Designing an antibody Fv against a phage protein

The site on this phage protein poses a mixed chemical problem. Its helices place nonpolar side chains among charged and polar ones, and a neighboring loop is rich in long, charged residues. An antibody has to cover the nonpolar surface while compensating any charge it takes out of water.

Target: MTKFSLIPNPTFSATASIPRAGAEDGKLTFTFRHKTLEELRAMDERLQKAAEGKKAIVEPQADYLMEIVEGWALPDEFTRDNVIVLLQNYPRAFDSIGLAYTKELMGMREKN

Starting Fv: VH: QITLKESGPTLVKPTQTLTLTCTFSGFSISDPGQEVSWIRQPPGKALEWLASIHWLSFKQYNPSLKSRLTVTKDTSKNQVVLTMTNMDPVDTATYYCAREVDGYFDYWGQGTLVTVSS VL: DIQMTQSPSSLSTSVGDRVTITCRASQDIDDDLAWYQQKPGKAPKLLIYDATSLFSGVASRFSGSGSGTDFTFTISSLQPEDVATYFCQQYDSTPFTFGQGTKLEIK

Modelled complex:
Amino acid sequence: MTKFSLIPNPTFSATASIPRAGAEDGKLTFTFRHKTLEELRAMDERLQKAAEGKKAIVEPQADYLMEIVEGWALPDEFTRDNVIVLLQNYPRAFDSIGLAYTKELMGMREKN
Amino acid sequence: QITLKESGPTLVKPTQTLTLTCTFSGFSISDPGQEVSWIRQPPGKALEWLASIHWLSFKQYNPSLKSRLTVTKDTSKNQVVLTMTNMDPVDTATYYCAREVDGYFDYWGQGTLVTVSS
Amino acid sequence: DIQMTQSPSSLSTSVGDRVTITCRASQDIDDDLAWYQQKPGKAPKLLIYDATSLFSGVASRFSGSGSGTDFTFTISSLQPEDVATYFCQQYDSTPFTFGQGTKLEIK
Repeated sequence: MTKFSLIPNPTFSATASIPRAGAEDGKLTFTFRHKTLEELRAMDERLQKAAEGKKAIVEPQADYLMEIVEGWALPDEFTRDNVIVLLQNYPRAFDSIGLAYTKELMGMREKN
Repeated sequence: QITLKESGPTLVKPTQTLTLTCTFSGFSISDPGQEVSWIRQPPGKALEWLASIHWLSFKQYNPSLKSRLTVTKDTSKNQVVLTMTNMDPVDTATYYCAREVDGYFDYWGQGTLVTVSS
Repeated sequence: DIQMTQSPSSLSTSVGDRVTITCRASQDIDDDLAWYQQKPGKAPKLLIYDATSLFSGVASRFSGSGSGTDFTFTISSLQPEDVATYFCQQYDSTPFTFGQGTKLEIK
């Protein structure tokens, strides 16, 4: 049992439920990087700016995920290119992953 | 004191795009943990959740309407904007914005009636 | 989607009476249930969240109970200002869904 520390562990795990066409949600476990609230606010501002006026936002979303994710429980290598493959195939993945991340980071009661 | 207010057109024609703005005070959409949601109520019918937007810009949409809905935020103006495409007379409803807490809605705007008619 | 079924659809009772409204979810929603009051021409007002927790500023005559699929909303002693429609809402999973409502009137 780890003692409470002012500086948290650099990573934590959480599972996202990713909607799939014609199937149950896919469960995918990520290893996330701990970020401060100030860092998260700055990252959100950069994402909004990078997506401004664009039709396709998959690349800015992948960059955001590369900042908060260290790895995933898939046999495929965790890379920016493979994150783009995930986002292209599962349009709701970005929001699902982000919600799983913030729910765990904030210590909020789990919802489905 | 937390308040929210909906603004936008009250009459739209079928096929047009509806854009509604929620302006709120007493909290910021950039404050950690904050979410703002859109809910509608057709006359005499049950409430229907439409969309939510998170302080980190993550979004959730009602699956039955997801192709027609877009929600965005403007943190500097303390506003959330709902866009709904291809309006139909069945979309006539009072549209509310509300502050969402873990999926329930603690403070609501007064609502704005949007009529979709030829 | 999780269906929320309220009973009864309407209710007419006297000032001072105990009022009971039930809500049934089509699947287990744990305690992720809220109750709202809505008066004609007004927005809903949150009364109870997490099935049993009274929202700030809400009168103590309102209460909620239940978990899983069966939930009950109670007004211990009906007051004239309680005339309204009452809705339950689940937030266990999206889409968040509401009951059709129970219209409460005074005899």

Numbering runs sequentially along each chain, not by an antibody scheme. Antibody residues carry the label VH or VL, and unlabeled residues belong to the target. Each variant is compared with the baseline, the best design so far. All structures and outcomes here are computed predictions about the interface, not measurements.

1. VH F58L changes a CDR-H2 phenylalanine that lies against the target's Y64, F94, D95, G98, L99 and T102. Predicted binding is weaker, and the baseline stays. The variant cannot be placed reliably on the target, so its contacts are unknown. Leucine is also nonpolar, but it probably covers this broad helical patch less well than a flat ring.

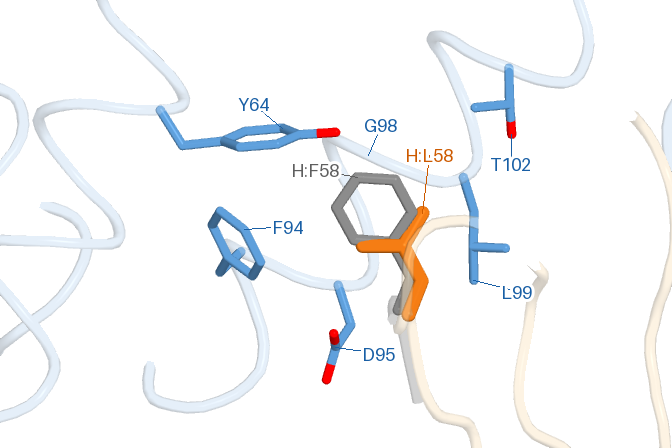
VH F58L, with the old side chain in gray, the new one in orange, and target residues Y64, F94, D95, G98, L99 and T102 in blue. Dashes in these pictures mark polar contacts in a single prediction; the discussion ignores those that don't recur across predictions.

2. VL D31Y replaces a CDR-L1 aspartate that forms a salt bridge with R109. The variant ranks about the same and is not kept. The tyrosine makes no lasting contact with the target, so this salt bridge appears dispensable, perhaps because VL D32 and VL D50 also pair with R109.

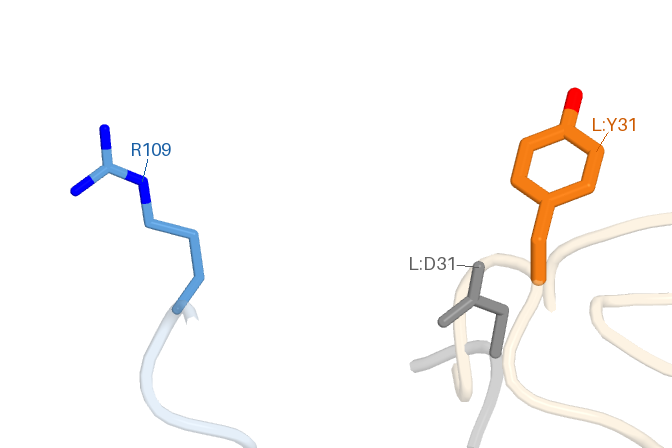
VL D31Y beside target R109.

3. VH F58W puts a larger ring in place of the phenylalanine on the patch around F94, G98 and L99. This variant is predicted to bind much more weakly and is dropped. No dependable structure of the complex emerges. A plausible reading is that the indole is too bulky for the space, so being aromatic is not enough.

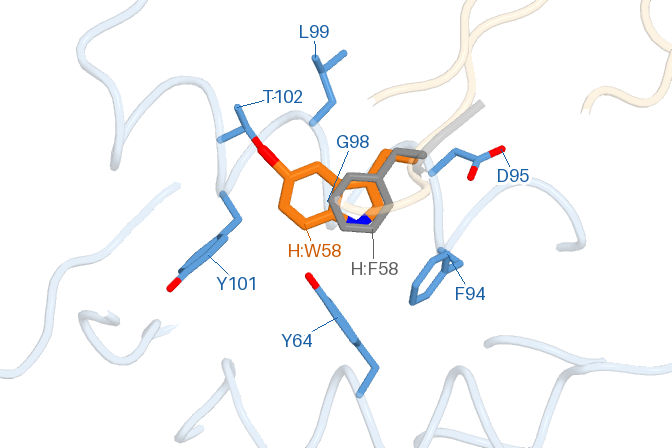
VH F58W among target Y64, F94, D95, G98, L99, Y101 and T102.

4. VH D31R + VH H54E + VH F58Q alters an aspartate that grazes R41, a histidine that rests on L99 and T102 and hydrogen-bonds to the latter, and the phenylalanine on the helical patch. The combination ranks far worse and is discarded. Its binding geometry is uncertain. Trading rings for flexible polar side chains probably suits this surface poorly, but no single change can be blamed.

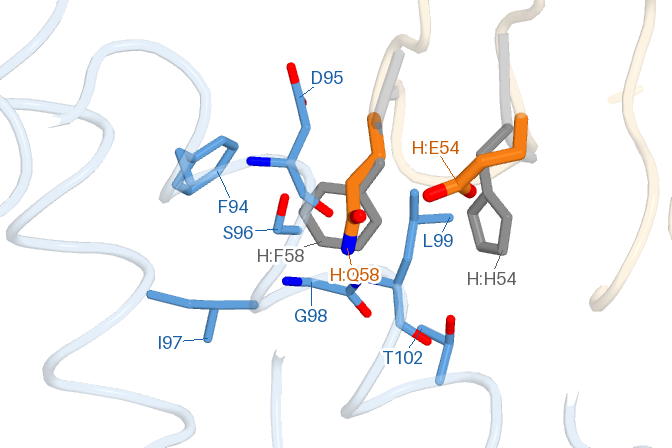
VH F58Q and VH H54E laid onto the earlier design's pose, near target F94, D95, G98, L99 and T102.

5. VH D102Y changes a CDR-H3 aspartate that only brushes M108 and K111. Predicted binding is essentially unchanged, so the aspartate stays. The tyrosine settles against M108, while VH H54 loses its contact with L99. The gain and the loss may offset each other.

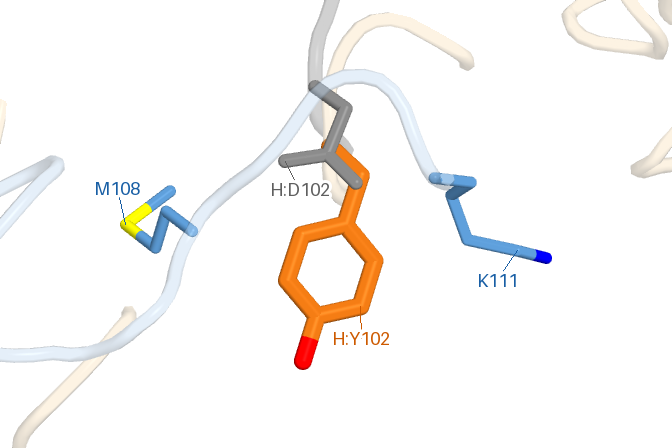
VH D102Y with target M108 and K111.

6. VL D32F replaces a CDR-L1 aspartate that forms salt bridges with R109 and K111. The change is predicted to boost binding greatly, and this variant becomes the baseline. The ring lies against the same residues. VH D102 now also contacts M108 and holds K111 through a salt bridge and a backbone hydrogen bond. Arginine and lysine have long hydrocarbon stems, and the ring probably uses them as a packing surface while leaving the charge of K111 free for VH D102.

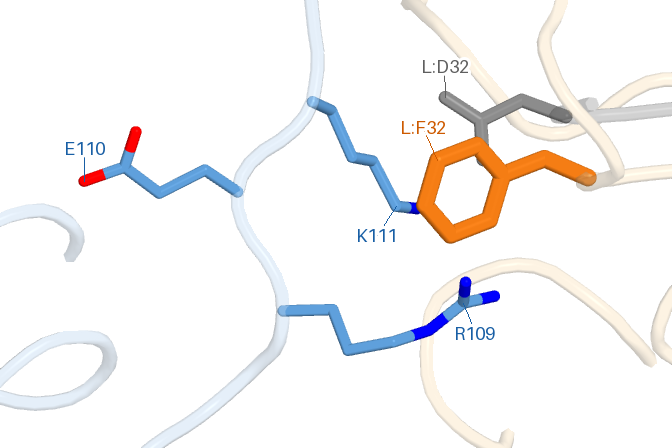
VL D32F with target R109, E110 and K111.

7. VH S30T adds a methyl group to a CDR-H1 serine that, in the current baseline, is only in marginal contact with R41. The variant ranks level with the baseline and is not carried forward. The threonine makes a backbone hydrogen bond to R41, which apparently adds little. Serine makes such a bond in the starting design too.

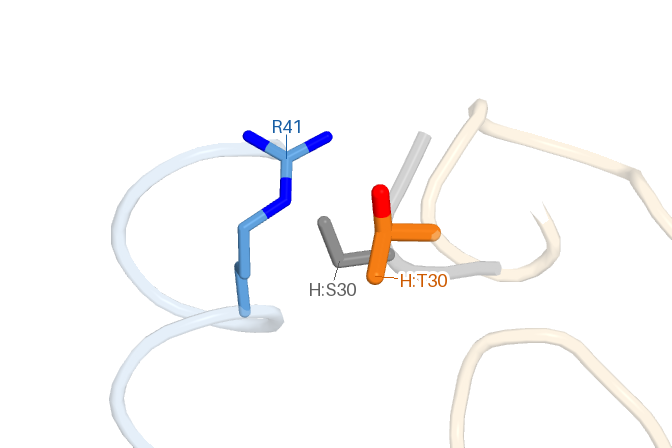
VH S30T next to target R41.

8. VH W55F + VH Q60E + VL F32D changes a tryptophan touching L37, a glutamine touching L99, and the ring on R109 and K111. Predicted binding is much weaker, and the baseline holds. The modelled complex is too uncertain to read contacts from. Undoing the change from variant 6 is a likely contributor, but the effects of the VH changes cannot be separated from it.

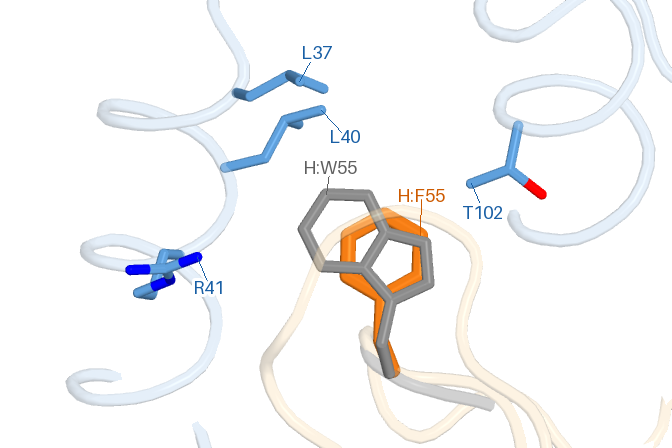
VH W55F with target L37, L40, R41 and T102.

9. VL D30L replaces a CDR-L1 aspartate that just reaches N112. The variant is predicted to bind more tightly and becomes the baseline. The leucine nestles against K111 and N112, and VL F32 extends its contacts to E110. A nonpolar side chain probably lets this part of the antibody lie closer along the target loop than a strongly hydrated carboxylate does.

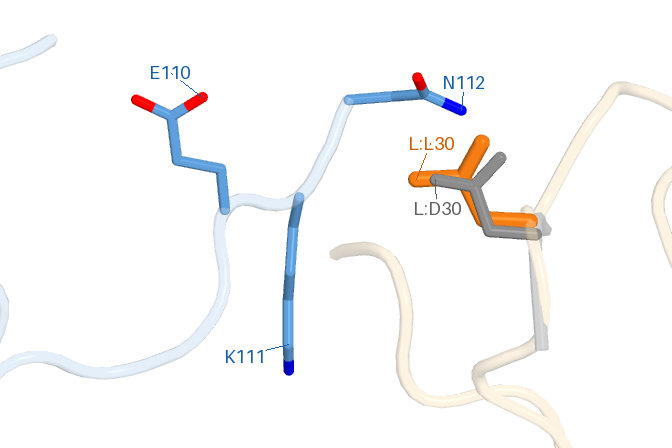
VL D30L with target E110, K111 and N112.

10. VL F32D, this time alone, removes the ring that lies along R109, E110 and K111. It is predicted to diminish binding sharply, so the phenylalanine stays. The aspartate touches K111 and forms a salt bridge with it, but VH D102 loses its hold on both M108 and K111. This mirrors variant 6 and suggests that an acid here competes with VH D102 for the lysine while offering less packing surface.

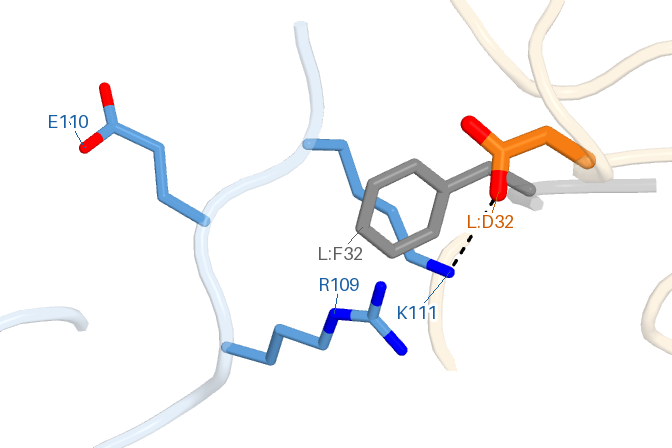
VL F32D with target R109, E110 and K111.

11. VH Q34E + VH F58Y + VL F96Y adds a hydroxyl to the ring on the helical patch and changes residues in CDR-H1 and CDR-L3 that have no steady contact with the target. Predicted binding is stronger, and all three changes enter the baseline. VH Y58 keeps most of the old packing, though not with T102, and hydrogen-bonds to Y64. VH S57 gains a hydrogen bond to Q48. VH E34 still makes no stable contact, and VL Y96 only skims K111. The contacts make VH Y58 a plausible contributor, but no variant isolates any of these changes.

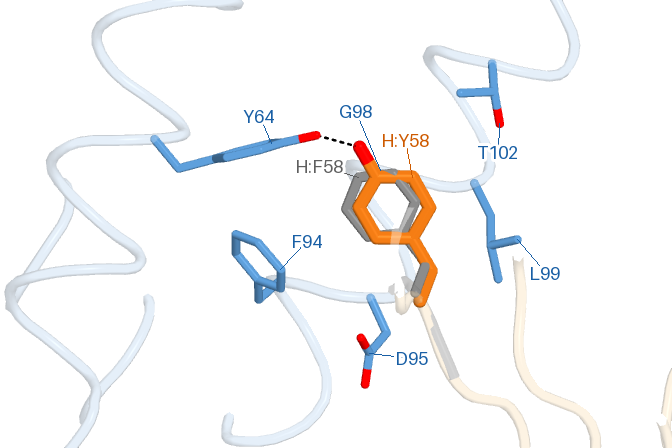
VH F58Y among target Y64, F94, D95, G98, L99 and T102.

12. VH Y58A removes the ring that hydrogen-bonds to Y64 and covers Y64, F94, D95, G98 and L99. The variant ranks far worse and is set aside. Alanine reaches only G98 and L99. Hydrogen bonds also disappear between VH H54 and T102, VH S57 and Q48, and VH K59 and D95. VH K59 instead forms a salt bridge with D95, and VH W55 picks up L40, without making up the loss. The ring seems both to fill the patch and to position the rest of CDR-H2.

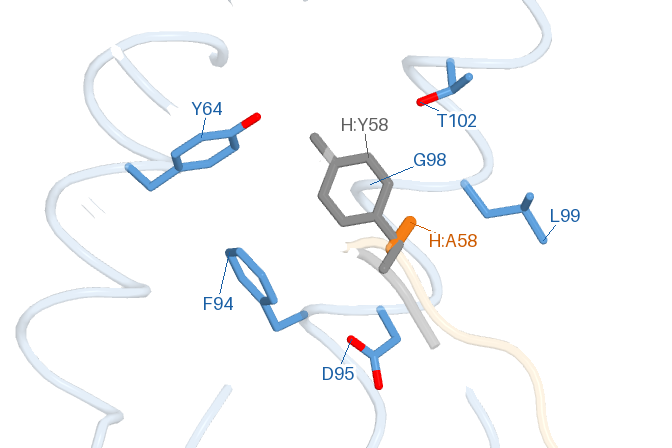
VH Y58A with target Y64, F94, D95, G98, L99 and T102.

13. VL L30N + VL D50G + VL D92S changes the leucine on K111 and N112, the CDR-L2 aspartate paired with R109, and a CDR-L3 aspartate that hydrogen-bonds to the backbone and side chain of N112. The variant is predicted to bind far more weakly, and none of it is kept. VL N30 only grazes R109, VL S92 hardly reaches K111, and VL G50 has no steady partner. VL D28 also loses its backbone hydrogen bond to N112, and VL F32 slips off E110. The grip on the target loop appears to loosen broadly, though each change's share is unknown.

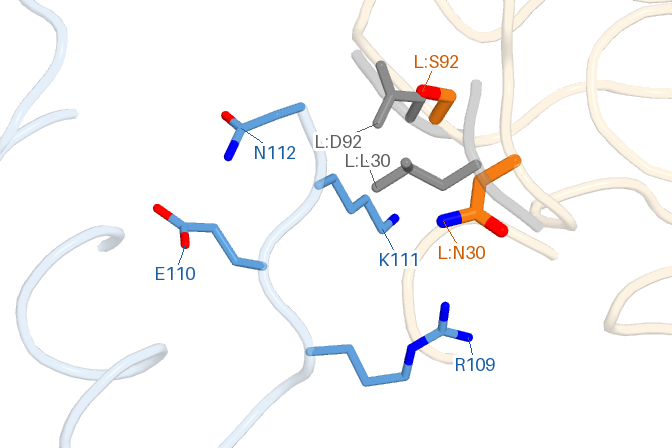
VL D92S and VL L30N with target R109, E110, K111 and N112.

14. VH Y58L puts a branched aliphatic side chain in place of the tyrosine that bonds to Y64 and covers the helical patch. Predicted binding is weaker, and the tyrosine is retained. Leucine keeps F94, G98 and L99 but gives up Y64 and D95, and VH H54 loses L99. The penalty is milder than with alanine, which fits the idea that leucine partly fills a space best suited to a single aromatic ring.

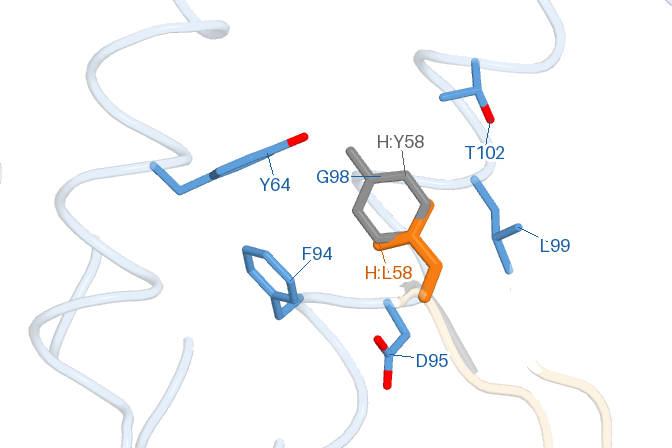
VH Y58L with target Y64, F94, D95, G98, L99 and T102.

15. VL D50I replaces the CDR-L2 aspartate that forms a salt bridge with R109. The change is predicted to diminish binding greatly, and the baseline stands. Isoleucine finds no stable contact. VH D102 now touches R109 but loses M108 and its salt bridge with K111, while VL D28 loses its backbone hydrogen bond to N112. The aspartate probably holds R109 in a position that lets the rest of the target loop meet its partners.

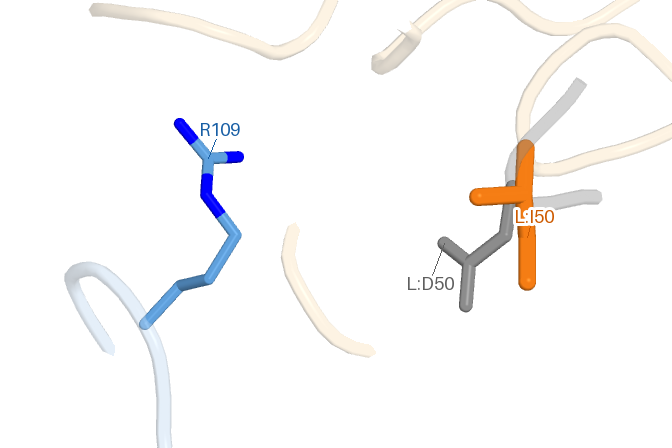
VL D50I beside target R109.

The best design overall is variant 11, which carries VH Q34E + VH F58Y + VL D30L + VL D32F + VL F96Y relative to the start. It is predicted to bind much more tightly than the starting Fv, and its interface is modelled with confidence.

Final Fv: VH: QITLKESGPTLVKPTQTLTLTCTFSGFSISDPGEEVSWIRQPPGKALEWLASIHWLSYKQYNPSLKSRLTVTKDTSKNQVVLTMTNMDPVDTATYYCAREVDGYFDYWGQGTLVTVSS VL: DIQMTQSPSSLSTSVGDRVTITCRASQDILDFLAWYQQKPGKAPKLLIYDATSLFSGVASRFSGSGSGTDFTFTISSLQPEDVATYFCQQYDSTPYTFGQGTKLEIK

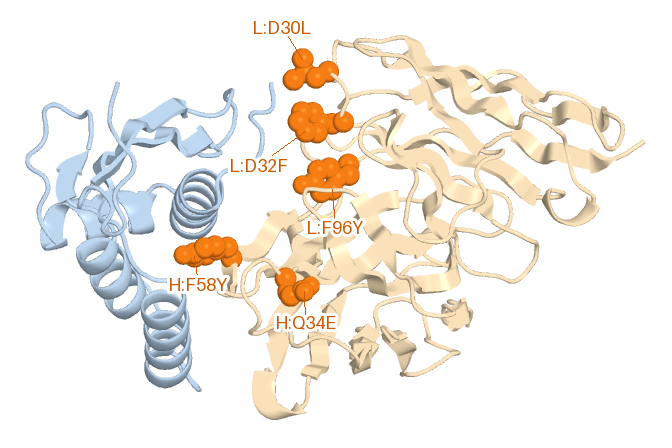
The whole final complex, with the target in pale blue, the antibody in pale orange, and side chains that differ from the start as orange spheres.

On the target's helices, the predictions favor a single aromatic ring at VH 58, lying across Y64, F94, D95, G98 and L99. Phenylalanine serves, and the best design has a tyrosine that also hydrogen-bonds to Y64. Leucine ranks worse there, and alanine and tryptophan far worse. Around this ring, VH H54 meets L99 and T102, VH W55 and VH L56 cover L37 and L40, and VH S57 and VH K73 engage D44, although none of these is tested alone.

On the target's loop, the predictions favor nonpolar packing together with well-placed acids. That means phenylalanine at VL 32 and leucine at VL 30 along R109 to N112, and aspartate at VL 50 for the charge of R109. VH D102 pairs with K111 and VL D92 bonds to N112 in the best design, while VL 31 and VH 30 tolerate the changes tried. The predictions argue against shrinking the ring at VH 58 or enlarging it to an indole, removing the acid at VL 50, and placing aspartate at VL 30 or VL 32 simply because the target nearby is basic.